# Designing a minibinder for ScmD

A tryptophan stands out from the strands of ScmD, a SynChlorMet cassette protein from Methanomicrobiaceae and the target of this 77-residue minibinder. All structures and effects on binding here are computed estimates, untested by experiment.

Target sequence: MTNADIKPVQNPQIIFREEFDDWAILFDPDTGEAYGLNPTGAWVWKLLDGKNSIEEICESIRGAFSDVPAGSPAEITTFIDELVEKGFAGQDVTPHGTG

Starting binder: SFYFYFNVYEILKEGISEEELREMYEELLEELRKTKDPERRQFIIQALAIVTALLYYLSNKGFKIKEYSSEIEKEKQ

That tryptophan, W23, meets the binder's third helix, while the binder's opening strand pairs with the target's backbone at A34 and G36. Each variant is made from, and compared with, the best design so far, called the parent sequence.

## The paired strand and its neighbors

Imagine the binder with only F6->M in its strand: how would affinity compare? It is predicted to be much lower. Methionine keeps the backbone hydrogen bond to target A34 but loses Y35, suggesting that contact between the aromatic rings matters.

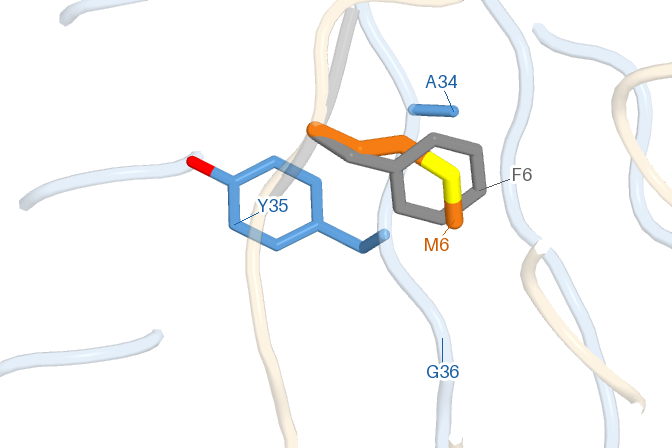
F6->M, with the old side chain gray, the new one orange, and target A34, Y35 and G36 blue. Only one of the repeated predictions is pictured each time, with dashes for its possible hydrogen bonds; a bond that most other predictions lack is treated as absent in the text.

Does F2->R/Y5->F/L48->R/A49->M gain or lose affinity? It loses affinity in the model. Binder R2 forms a salt bridge with target E75 but gives up G41, I76 and F79, and R48 leaves target W23. Lost nonpolar packing may outweigh the new charge pair, though no edit is isolated.

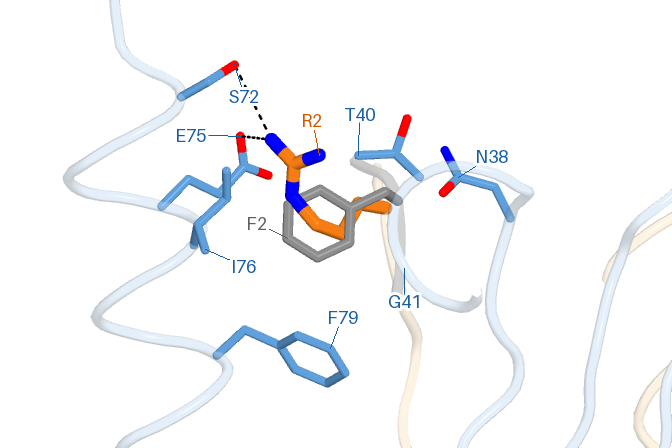
F2->R beside target N38, E75, I76 and F79.

Does Y3->E/N7->Y/Y9->G/I45->N weaken binding? Yes, greatly, by prediction. No reliable bound arrangement emerges. Stripping away the rings that lay against target Y35, F79 and F27 is one possible cause.

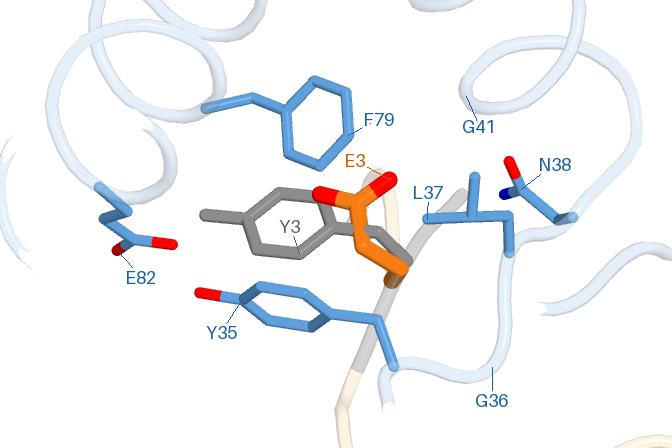
Y3->E near target Y35, F79 and E82.

How would a binder carrying Y5->Q/N7->L/Y9->Q/A49->I compare? Its expected affinity is far lower. The replaced tyrosines had rested on target Y35 and F27, among others, but this variant cannot be placed with confidence, and no single edit can be blamed.

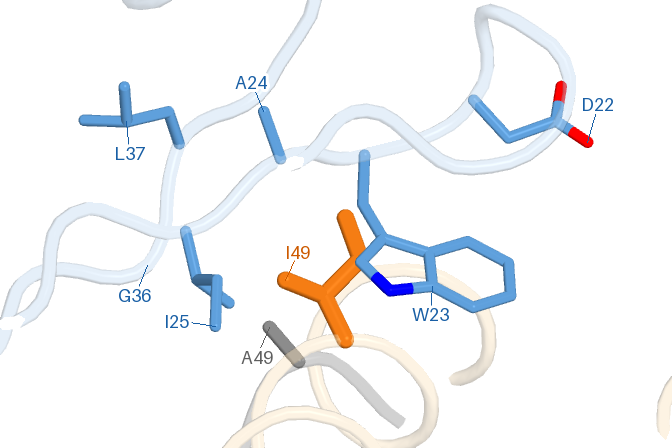
A49->I laid onto the parent sequence's pose, near target W23, A24 and I25.

## The helices facing target W23 and F27

Is affinity gained or lost with T52->M in the third helix? It is predicted to be lost. Methionine reaches target F20 but drops threonine's hydrogen bond to W23, and binder L48 and A49 also part from that tryptophan. In this setting, the small hydroxyl group may help hold the ring against the helix.

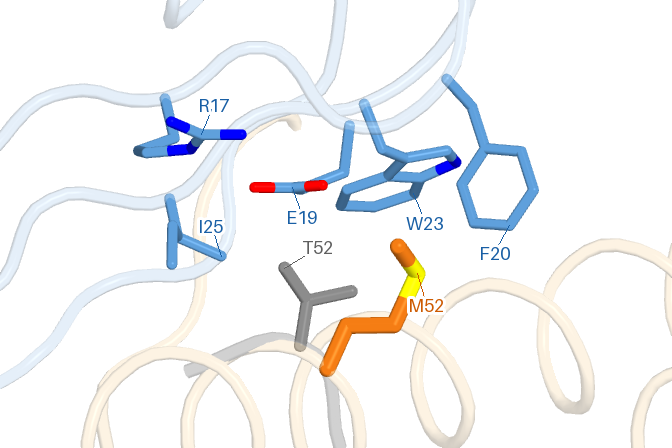
T52->M among target E19, F20 and W23.

Does V8->I, in the first helix, weaken binding? Yes, the model says it does. Isoleucine keeps target F27 and adds A34, but binder Y56 loses touch with F27. The extra carbon may disturb a close fit.

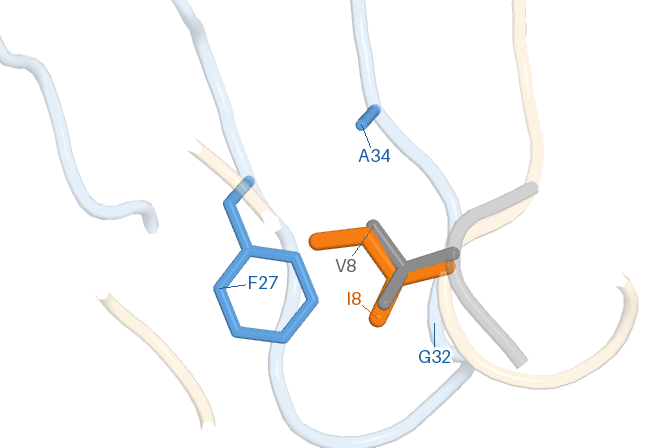
V8->I beside target F27, G32 and A34.

## The binder's N-terminal segment

Suppose the binder carries F2->N/F4->L/A49->R/T52->I: what becomes of its affinity? The computed value falls sharply. The edits remove both the ring lying against target I76 and F79 and the hydroxyl bonded to W23. With no dependable pose, any new contacts are unknown.

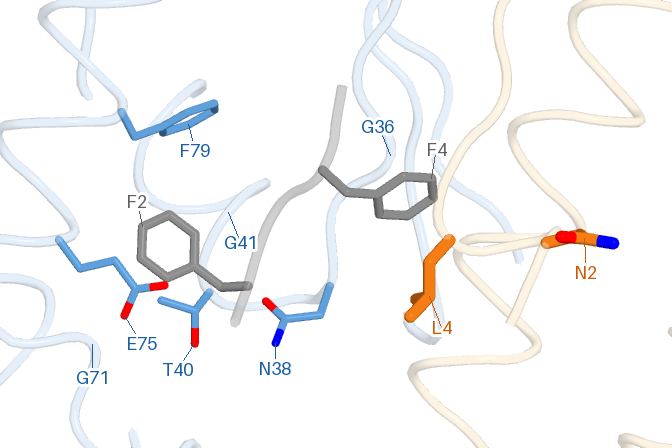
F2->N/F4->L laid onto the parent sequence's pose, near target G36, N38 and F79.

Does F2->Y/Y3->V/Y5->I/N7->E gain or lose affinity? It is expected to lose a great deal, and its placement is uncertain. Valine and isoleucine generally suit strands, but may be poor substitutes for the broad rings that met target Y35.

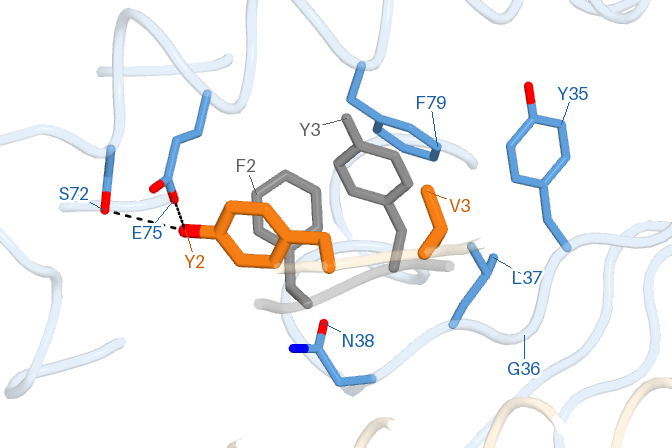
F2->Y/Y3->V near target Y35, E75 and F79.

Does F4->I weaken binding? Yes, a loss is predicted. Backbone pairing and packing with target G36 persist, so local contacts do not explain it. Elsewhere, binder S1, A49 and Y56 lose target E75, W23 and F27 respectively, hinting at a shift in how the binder sits.

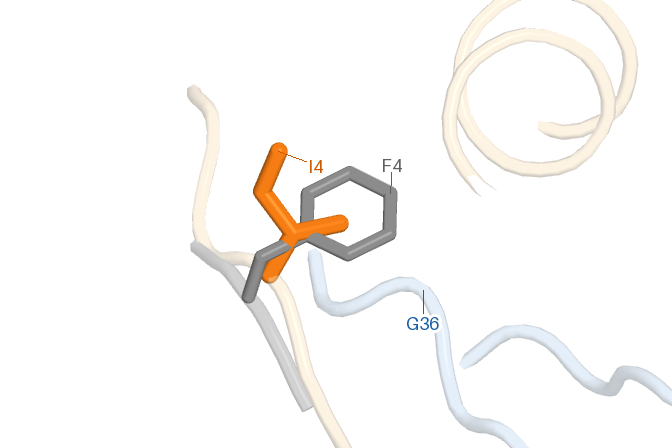
F4->I against target G36.

Picture a version with F2->I/Y5->K/F6->M/V8->F: how would it compare? Its modeled affinity is much lower. Binder K5 gains a salt bridge to target E82, but M6 again misses Y35, and L48 and A49 leave target W23. F6->M was costly alone and probably contributes here.

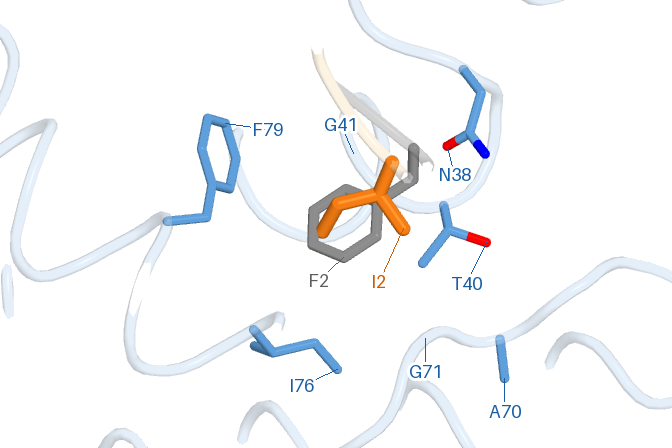
F2->I beside target N38, T40, I76 and F79.

## The target's surface around F20

Does A49->I alone gain or lose affinity? It gains predicted affinity and becomes the parent sequence. Alanine touched target W23, whereas isoleucine reaches F20 and I25. Binder I45 also picks up F20, while Q42 and Q46 meet target W23 as binder L48 leaves it. The larger branched side chain appears to fill nonpolar space, a benefit invisible in the earlier combination that included it.

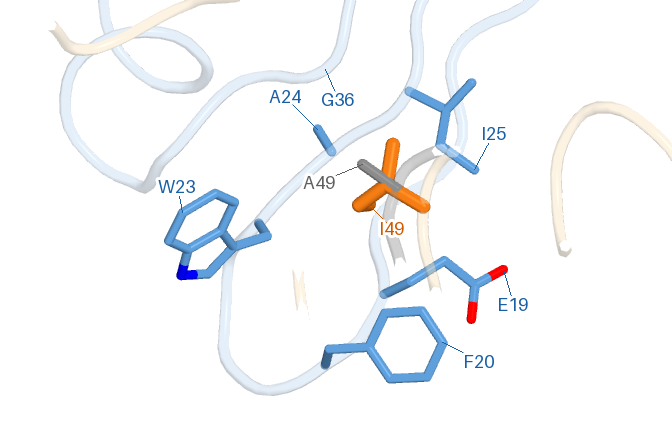
A49->I among target F20, W23 and I25.

Does Q42->I/I45->K/T52->M/I72->R weaken binding? No, it is predicted to strengthen it, and all four edits join the parent sequence. Binder K45 keeps target F20 and W23 while adding a salt bridge to D21, and M52 lies against target E19 and F20. Binder I42 only grazes W23, and R72 makes no lasting contact.

No edit can take sole credit. T52->M hurt earlier, but with I49 present, threonine already lacked its hydrogen bond to target W23, so replacing it may now cost less.

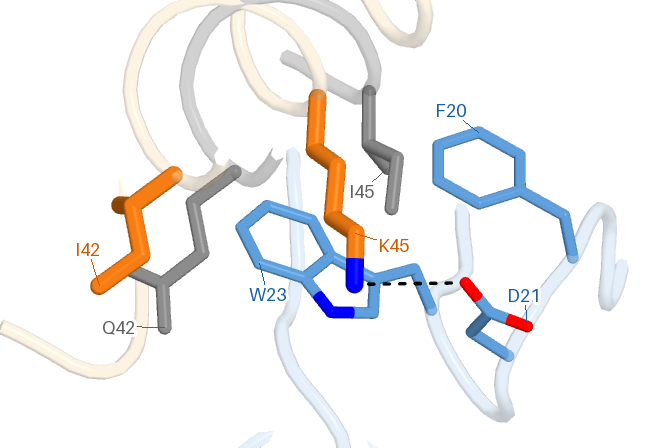
Q42->I/I45->K beside target F20, D21 and W23.

## Across the strand and helices

If only Y5->H were changed, how would affinity compare? It is computed to be roughly unchanged, and the edit is not kept. Histidine preserves packing with target E33, Y35 and K86 and adds a hydrogen bond to E33. A smaller, polar ring seems sufficient here.

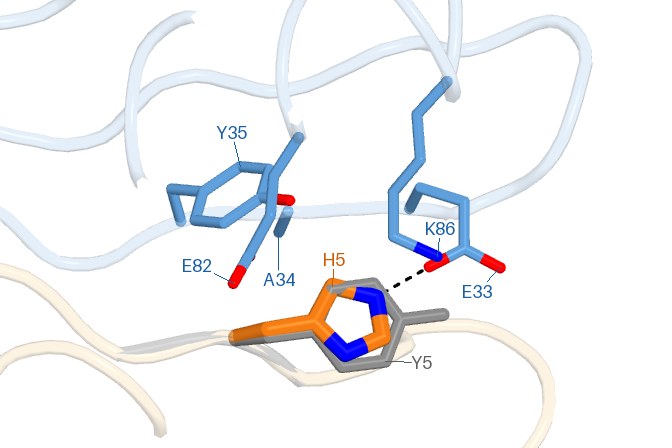
Y5->H beside target E33, Y35 and K86.

Does F4->T/Y9->M/I49->V/A53->M gain or lose affinity? It loses heavily in the model. Binder T4 retains only its backbone bond to target G36, M9 lets go of target F27, P29 and T31, and V49 keeps just F20 and I25 on the target. Binder M53 adds F27, apparently too little to offset the thinner packing.

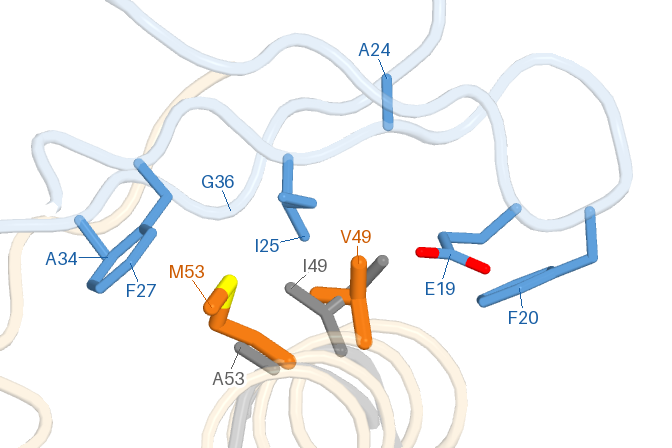
I49->V/A53->M near target F20, I25 and F27.

Does F4->Y/Y9->F/I49->Q/K64->R weaken binding? Yes, the predicted loss is large. Binder Q49 hydrogen-bonds to the target backbone at A24 and L37 but abandons F20, and F9 lacks tyrosine's bond to target P29. Binder Y4 keeps G36, and R64 has no steady target partner. Burying a polar amide may be costly, though the edits cannot be separated.

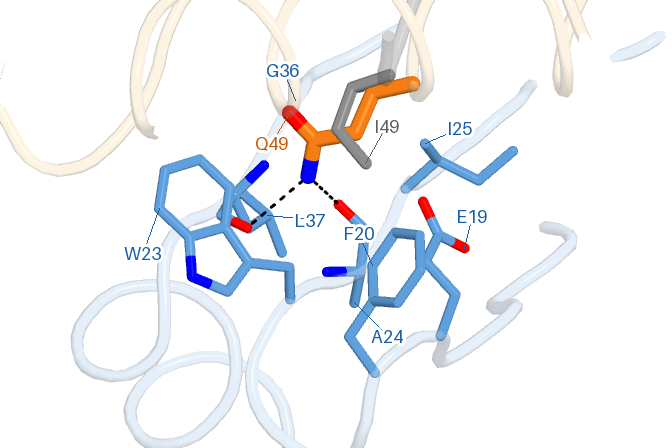
I49->Q among target F20, W23, A24 and L37.

Imagine F2->I as the only difference: how would affinity compare? It is expected to be comparable, and the parent sequence stays. Isoleucine keeps the backbone bond to target N38 and covers the same patch, including I76 and F79. This position seems to need nonpolar bulk more than a ring.

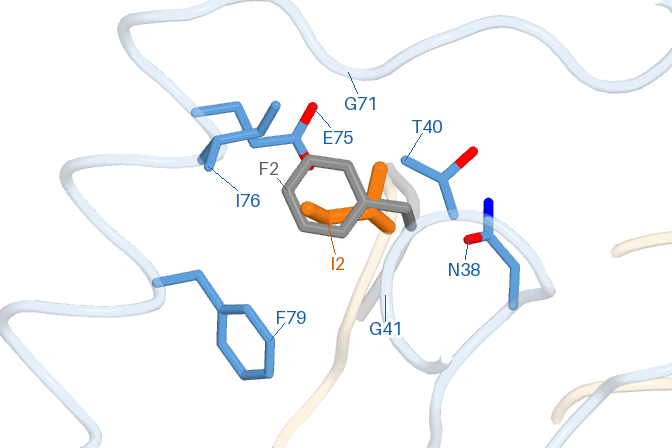
F2->I against target N38, E75, I76 and F79.

## The whole interface

The best design carries Q42->I/I45->K/A49->I/T52->M/I72->R. It is predicted to bind far better than the starting binder, with a confidently modeled interface.

Its sequence is: SFYFYFNVYEILKEGISEEELREMYEELLEELRKTKDPERRIFIKQALIIVMALLYYLSNKGFKIKEYSSEREKEKQ

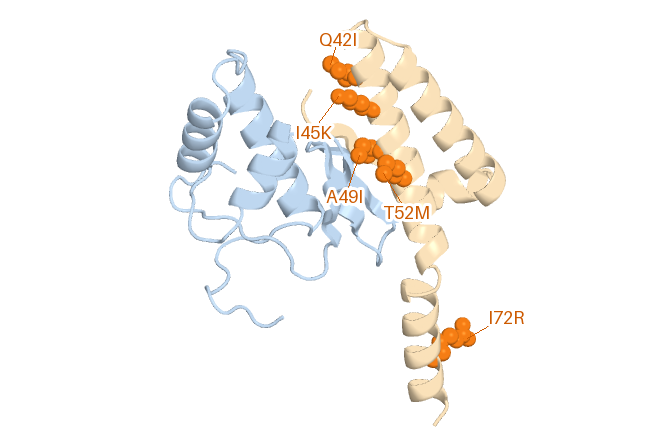
The final complex, with the target pale blue, the binder pale orange, and side chains that differ from the start as orange spheres.

What does this target want from a binder? The predictions favor backbone pairing from binder positions 2, 4, 6 and 8 to target N38, G36, A34 and G32. Side chains matter even when that pairing survives: phenylalanine is preferred at 4 and 6, and valine over isoleucine at 8. Position 2 accepts phenylalanine or isoleucine, and position 5 tyrosine or histidine. Binder Y3, N7 and Y9 look worth keeping, though they were changed only in combinations.

On the third helix, the clearest preference is isoleucine at 49, against target F20 and I25. Alongside it, the favored combination includes lysine at 45, reaching target D21, and methionine at 52. The predictions argue against methionine at 52 while 49 is still alanine, against methionine at 6, and against replacing several of the N-terminal aromatic residues at once.